# A minibinder against a Sphingomonas SRPBCC family protein

The target, an SRPBCC family protein from Sphingomonas or possibly one domain of it: MTSSSITYARVTAEFDRPIETVWARIACFGGLEDWADGVSACSVEGKGVGAIRTVVRNGNSVRERLETIDPVKHVLRYQILPPHSLPAQAVHGNVILRSLGAGRTEILWRSDATDFTVPPEVIGARIEAFYAASIEGLRRVLESNFPSPFGRGRGPIA

The 63-residue starting binder: MTEEQFKNLEIFIEATERFLAGLPPDPNRKPSAEMLASMTREEKEEDLKVALRLQEEYLKENQ

Predicted complex (target, then binder):
Amino acid sequence: MTSSSITYARVTAEFDRPIETVWARIACFGGLEDWADGVSACSVEGKGVGAIRTVVRNGNSVRERLETIDPVKHVLRYQILPPHSLPAQAVHGNVILRSLGAGRTEILWRSDATDFTVPPEVIGARIEAFYAASIEGLRRVLESNFPSPFGRGRGPIA
Amino acid sequence: MTEEQFKNLEIFIEATERFLAGLPPDPNRKPSAEMLASMTREEKEEDLKVALRLQEEYLKENQ
Repeated sequence: MTSSSITYARVTAEFDRPIETVWARIACFGGLEDWADGVSACSVEGKGVGAIRTVVRNGNSVRERLETIDPVKHVLRYQILPPHSLPAQAVHGNVILRSLGAGRTEILWRSDATDFTVPPEVIGARIEAFYAASIEGLRRVLESNFPSPFGRGRGPIA
Repeated sequence: MTEEQFKNLEIFIEATERFLAGLPPDPNRKPSAEMLASMTREEKEEDLKVALRLQEEYLKENQ
């Protein structure tokens, strides 16, 4: 690669949920309208590497291509496809999960890009705010999916 | 930051200030009106605040 990638946003957080429960939401690549901040629609074309999600946020859409999905390491990487309005090239997002044991999961959500035309910190804080708010949305969805409210431990349908 | 980044930063500040003031976009400036329209007002104001702080720091270091 002829240009060095720069990490310009990074957020970590924890879920009181097992890693595979969290991963199921990440690995489907879609469904962002259920939890991501300001997202009103998310559609996915294709499956696995090469799939493209079209994400509508705050009335604007962007297309993102899945580049890495590793269910053993719990790593998902995507590219934000041109046209986009970020002041950089090769813009990527990354979601990495790690088990903390005891049914707990750490998420790392970070961005990297090349060829920034302004210093990366111009946009970094607001992207981190978006990731943090979206993670809280994901927490709410995961926590609201407890077994049946009747206390018997039956699945969502049974 | 590089001198080229500083020049781009000043363009970024002007474009963002024009948009927030409701002035017509300059088609030769970035960020584009499309980018700015895709952000909430709070997001635009936060980017502008960071950009202005970086501008001030650069000017102090290079006077």

The site lay along a target helix bearing Glu121, Val122 and Arg126 and the preceding loop, with Thr117 and Pro119. It extended to the target's Ser85 in another loop and Arg57 on a strand. The binder met this surface with two helices and the long loop between them.

All structures and outcomes here were computed predictions, untested by experiment. Each candidate was made from the best design so far, the incumbent, and compared with it.

## The helices facing the target's Pro119 and Val122

The first candidate put tyrosine in place of Leu54, on the binder's second helix, and was far inferior by the score. Leucine had rested against the target's Pro119 and Glu121. The variant could not be placed reliably, so its contacts were unknown, but a long, rigid phenol may have been hard to fit there.

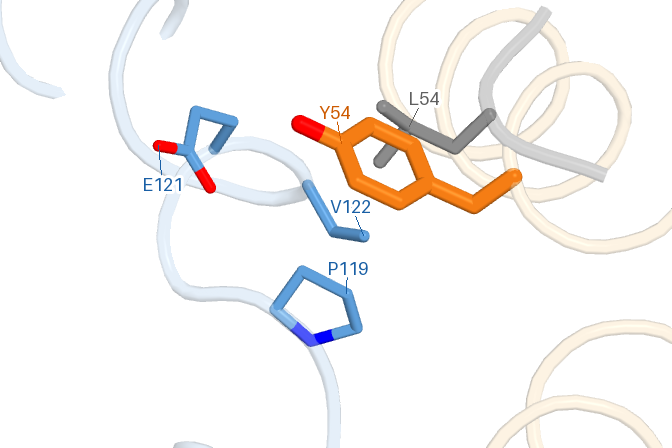
Tyrosine (orange, the new side chain) in place of binder Leu54 (gray, the old), with target Pro119, Glu121 and Val122 in blue. In every panel, a dashed line is a polar contact in that particular model; the discussion ignores those that don't recur across predictions.

Phenylalanine in place of Leu54 was inferior by the score, though less severely. Again no dependable arrangement emerged. Since phenylalanine lacks tyrosine's hydroxyl, that group could not be the whole problem; the surface by target Pro119 probably suited a branched aliphatic side chain better than a flat ring.

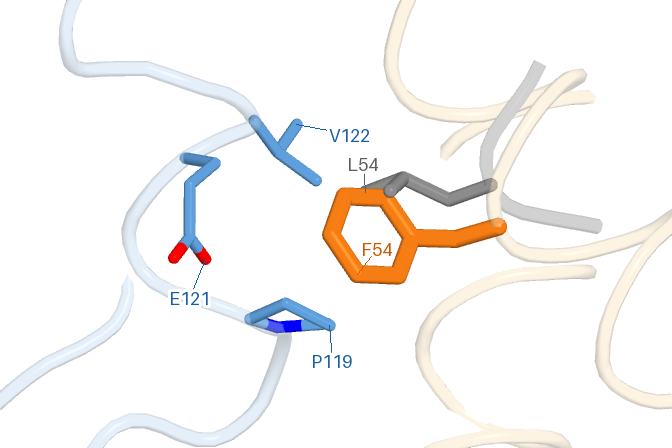
Phenylalanine in place of binder Leu54, with target Pro119, Glu121 and Val122.

On the binder's first helix, tryptophan in place of Leu9 proved far inferior by the score. Leucine had only grazed the target's Val118, Pro119 and Val122. With the much larger indole, the binding mode became uncertain, suggesting that light contact had not meant room to spare.

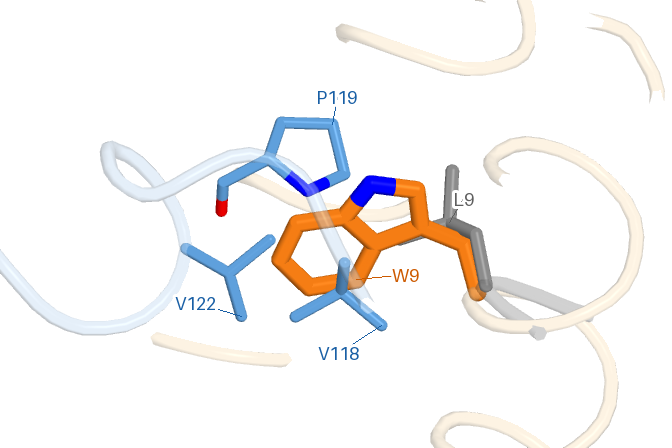
Tryptophan in place of binder Leu9, laid onto the earlier design's pose, with target Val118, Pro119 and Val122.

## The charged patch and the contacts around it

Glutamate in place of Asp47, on the second helix, was superior by the score and became the incumbent. Aspartate had lain against the target's Val122 and Arg126, forming a salt bridge with the arginine. Glutamate kept these contacts and also reached Ile123, plausibly through its extra methylene. Elsewhere, binder Gln5 gained a hydrogen bond to the backbone of target Phe116 and contact with Val118, while binder Ser38 gained a hydrogen bond to target Ser85.

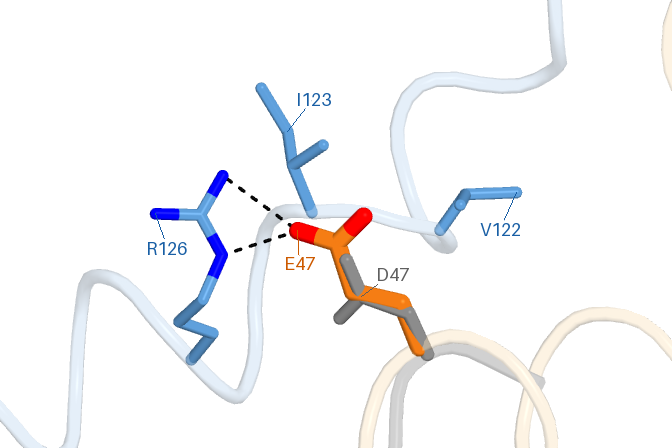
Glutamate in place of binder Asp47, with target Val122, Ile123 and Arg126.

The next candidate combined tyrosine in place of Gln5 and tryptophan in place of Phe12, on the first helix, with threonine in place of Glu34 and asparagine in place of Met35, in the loop. By the score it was far inferior. In the incumbent, Gln5 had engaged target Phe116 and Val118, Phe12 had covered target Val122, Glu34 had brushed target Ser85, and Met35 had met target Pro87. The variant had no trustworthy placement, and no single change could be blamed.

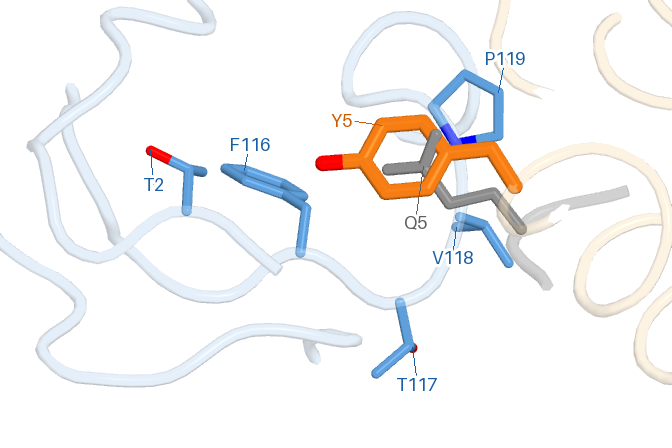
Tyrosine in place of binder Gln5, with target residues including Phe116, Thr117 and Val118.

With lysine in place of Glu43, on the second helix, the design was far inferior by the score. The incumbent's glutamate had formed salt bridges with both Arg57 and Arg126 of the target. Reversing its charge presumably turned attraction into repulsion, and the prediction no longer settled on a complex.

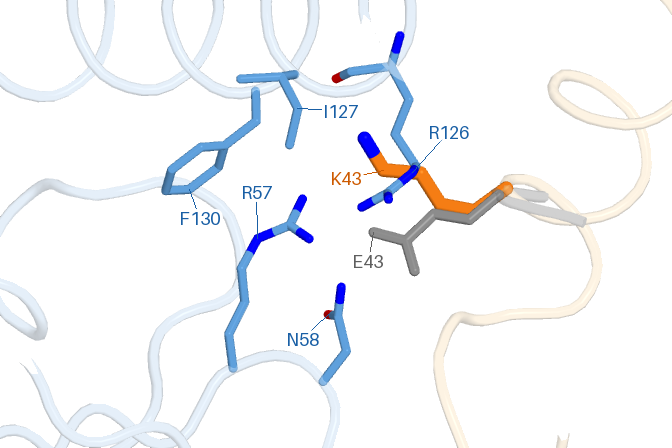
Lysine in place of binder Glu43, laid onto the earlier design's pose, with target residues including Arg57, Asn58 and Arg126.

Serine in place of Asn8, on the first helix, came out far inferior by the score. Asparagine had hydrogen-bonded to the backbone of target Thr117, whereas the variant's position was unresolved. A backbone partner has little freedom to move, so serine, though also polar, may simply have been too short.

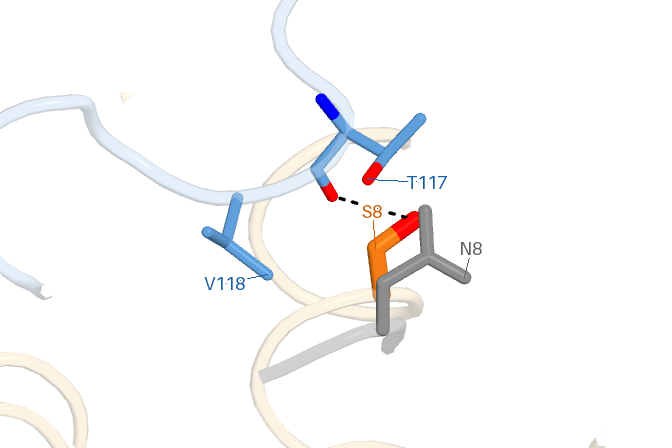
Serine in place of binder Asn8, with target Thr117 and Val118.

A candidate carrying lysine in place of Glu47 was far inferior by the score. Glutamate had touched the target's Val122 and Ile123 while pairing with Arg126. Lysine also offers a hydrocarbon stem, but it gave no convincing complex, probably because its positive tip was unwelcome beside the arginine.

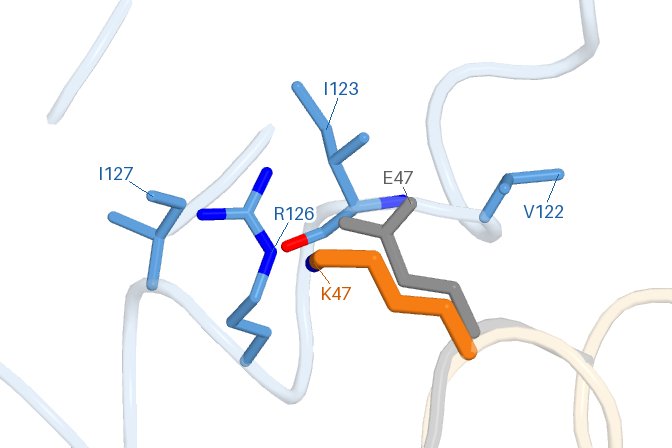
Lysine in place of binder Glu47, laid onto the earlier design's pose, with target Val122, Ile123, Arg126 and Ile127.

In the binder's loop, histidine in place of Glu34 was superior by the score and was carried forward with Glu47. Both side chains only skimmed target Ser85, so the local contacts did not explain the gain. Binder Ser38 newly settled against target Asn60, which could reflect a shift of the loop.

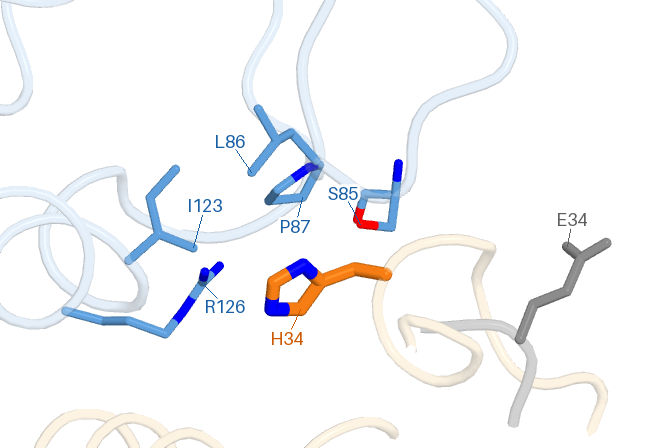
Histidine in place of binder Glu34, the old binder laid onto the new pose, with target residues including Ser85, Leu86 and Pro87.

Tyrosine in place of Glu47 left the design far inferior by the score. The acid had joined target Arg126 to its own footing on Val122 and Ile123; the tyrosine variant could not be positioned with any certainty. Together with the aspartate and lysine results, this suggested that the position needed negative charge as well as reach.

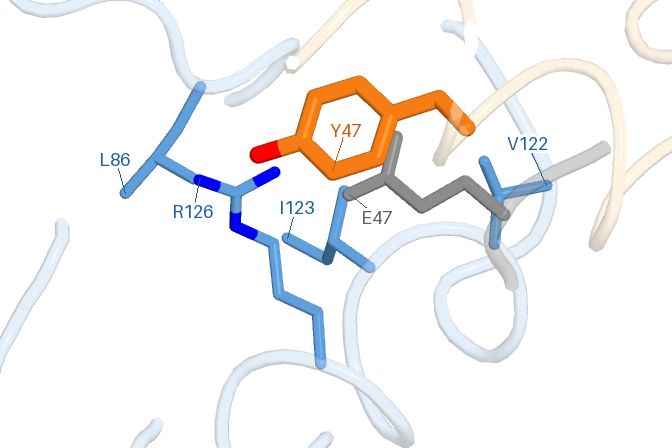
Tyrosine in place of binder Glu47, with target Leu86, Val122, Ile123 and Arg126.

## The connecting loop and the periphery

Valine in place of Ser38, in the loop, was superior by the score and joined the incumbent. Serine had leaned on target Asn60 and hydrogen-bonded to it through its own backbone, while valine made only glancing contact with Asn58 and Asn60. These sparser contacts did not account for the improvement. Valine's beta branch may have narrowed the shapes available to the loop.

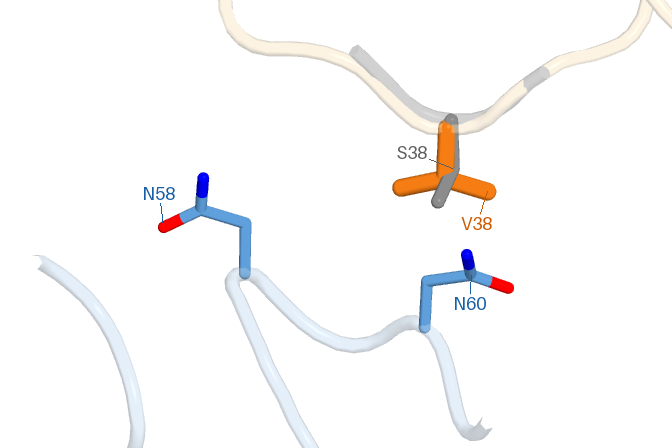
Valine in place of binder Ser38, with target Asn58 and Asn60.

Next door, glycine in place of Ala37 was inferior by the score. A faint contact with target Ser85 gave way to an equally faint one with Asn60. Glycine frees the backbone, and in this loop that freedom apparently bought no substantial interaction.

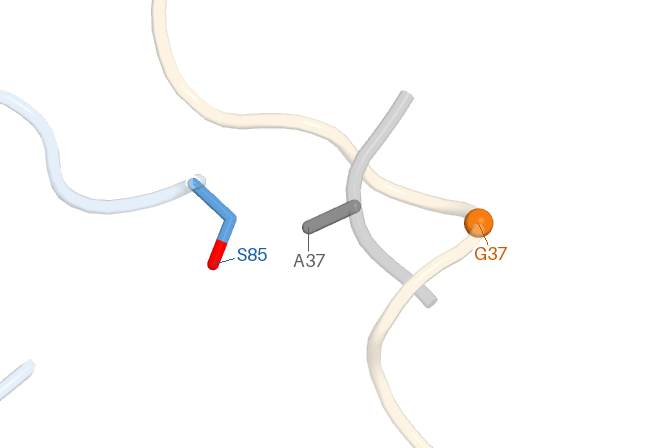
Glycine in place of binder Ala37, with target Ser85.

Proline in place of Ser32, earlier in the loop, was likewise inferior by the score. Neither residue kept up any contact with the target. Proline restricts backbone angles and could have acted through loop shape, but the interface itself offered no explanation.

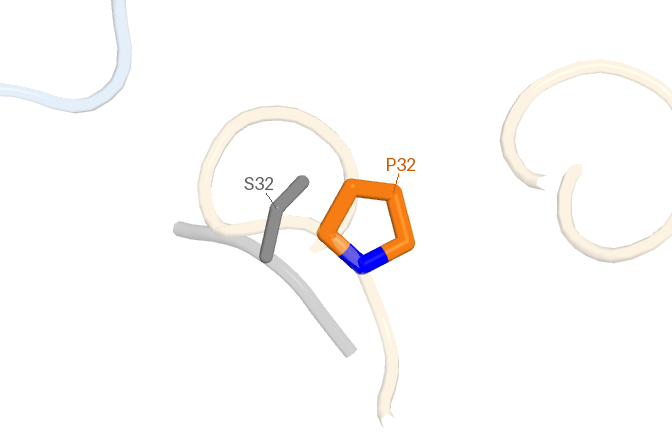
Proline in place of binder Ser32, with no target residue near enough to draw.

Arginine in place of Glu17, on the first helix, was about level with the incumbent by the score and was not kept. Neither side chain engaged the target consistently, which was probably why this charge reversal mattered so little.

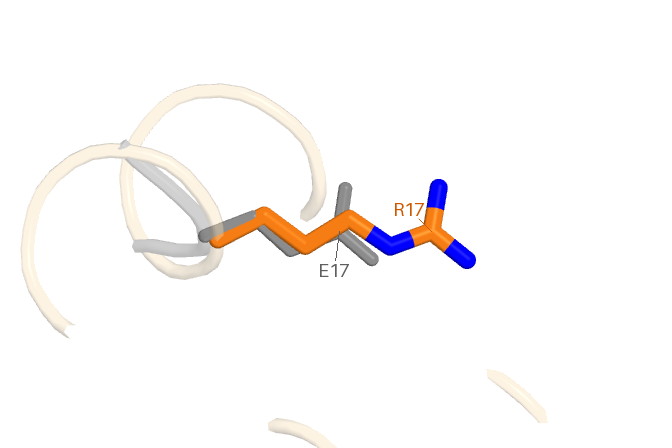
Arginine in place of binder Glu17, with no target residue close enough to show.

Back in the loop, threonine in place of Ala33 gave a candidate inferior by the score. Alanine had lightly touched the target's His84 and Ser85. Threonine sat against Pro87 instead, while binder Glu46 lost its contact with target Ala125. The new loop contact may have come at the expense of the second helix's seating.

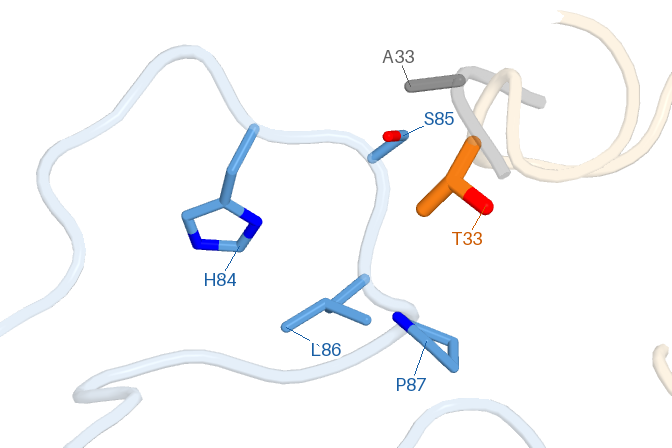
Threonine in place of binder Ala33, with target His84, Ser85, Leu86 and Pro87.

## Across the helices and the loop

Another candidate had tyrosine in place of Gln5, serine in place of Phe12, isoleucine in place of Ala37 and aspartate in place of Leu54. It was far inferior by the score, with no reliable docking. The original residues had met, respectively, the target's Phe116 and Val118, Val122, Ser85 (faintly) and Pro119. Making positions 12 and 54 polar plausibly stripped away hydrophobic contact, although none of these changes was tested alone.

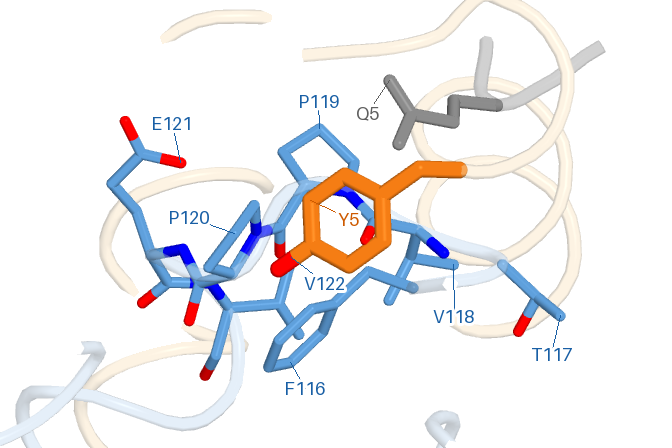
Tyrosine in place of binder Gln5, laid onto the earlier design's pose, with target Phe116 through Val122.

Glutamate in place of Ile11 and aspartate in place of Ala15, on the first helix, came together with proline in place of Ser32 and glycine in place of Ala37. This candidate was superior by the score, and all four changes were kept. Positions 11, 15 and 32 had no lasting target contact before or after. Where Ala37 had grazed target Ser85, the Gly37 backbone now hydrogen-bonded to target Asn60. Binder Val38 gained packing and a backbone hydrogen bond with target Arg57, and binder Leu9 closed onto target Val118. In exchange, binder Gln5 released target Phe116 and Val118, and binder His34 lost a contact with target Pro87.

The proline and glycine had each been inferior alone, so their effects seemed to depend on context. They may have reshaped the loop jointly, or the new acids may have outweighed their cost; this candidate could not separate the two.

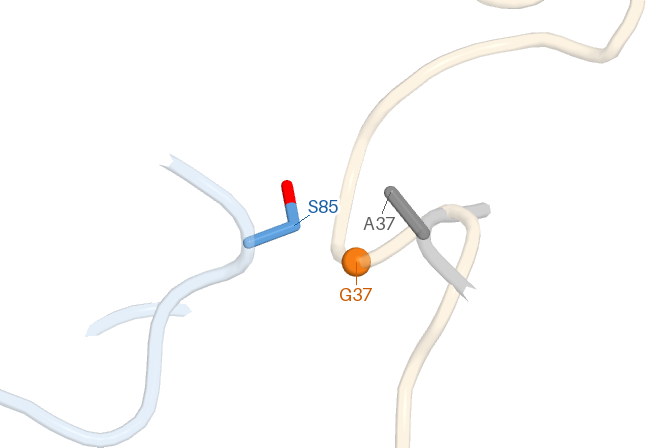
Glycine in place of binder Ala37 within the combined candidate, with target Ser85.

Glutamine in place of Glu43 was far inferior by the score. Glutamate had formed a salt bridge with target Arg57, despite lying near the like-charged target Asp37. Glutamine preserved contact with target Arg126 but lost the bridge, and binder Gly37 and Val38 let go of target Asn60 and Arg57, respectively. Binder Gln5 regained its earlier contacts, and binder His34 made a backbone-to-backbone hydrogen bond with target His84, without compensating. Because glutamine nearly matches glutamate in shape, charge was the likely requirement, consistent with the lysine result.

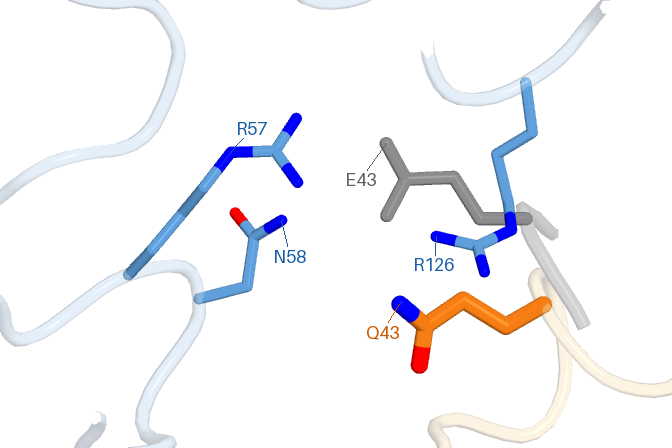
Glutamine in place of binder Glu43, with target Arg57, Asn58 and Arg126.

## The whole interface

The best design overall: MTEEQFKNLEEFIEDTERFLAGLPPDPNRKPPAHMLGVMTREEKEEELKVALRLQEEYLKENQ

It differed from the start by Glu11, Asp15, Pro32, His34, Gly37, Val38 and Glu47. It was far superior to the starting binder by the score, and its interface was predicted with confidence.

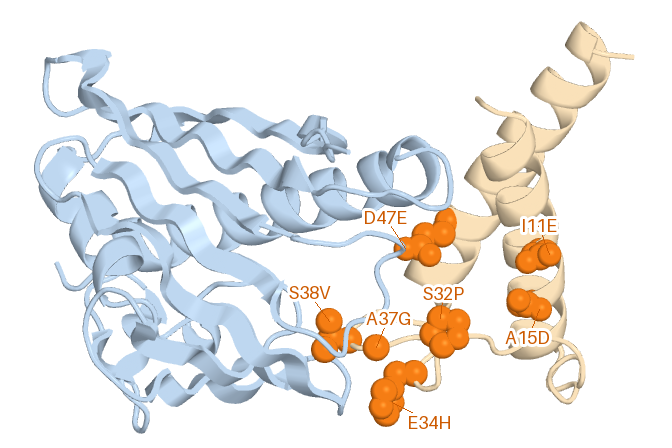
The final complex, with the target pale blue, the binder pale orange and side chains that differ from the start as orange spheres.

Against this target, the predictions favored two acids on the binder's second helix: Glu43 paired with target Arg57, and Glu47 paired with target Arg126 while reaching Ile123. Alongside them they favored a hydrophobic face, with binder Met1 and Leu54 on target Pro119, Leu9 and Phe12 on target Val118, and Phe12, Val50 and Ala51 on target Val122. Binder Asn8 supplied an amide able to reach the backbone of target Thr117.

In the loop, they favored histidine at 34 and valine at 38. That valine finally lay against the target's Arg57, Asn60, Ser61 and Val62, its backbone hydrogen-bonded to Arg57 and Asn58, while binder Met39 rested on target Arg126. Binder Gly37, bonded to target Asn60, and Pro32 were favored only in combination with the other changes that accompanied them.

The predictions argued against neutral or positive residues at 43 and 47, aromatic rings in place of Leu54, tryptophan at 9, and shortening Asn8 to serine.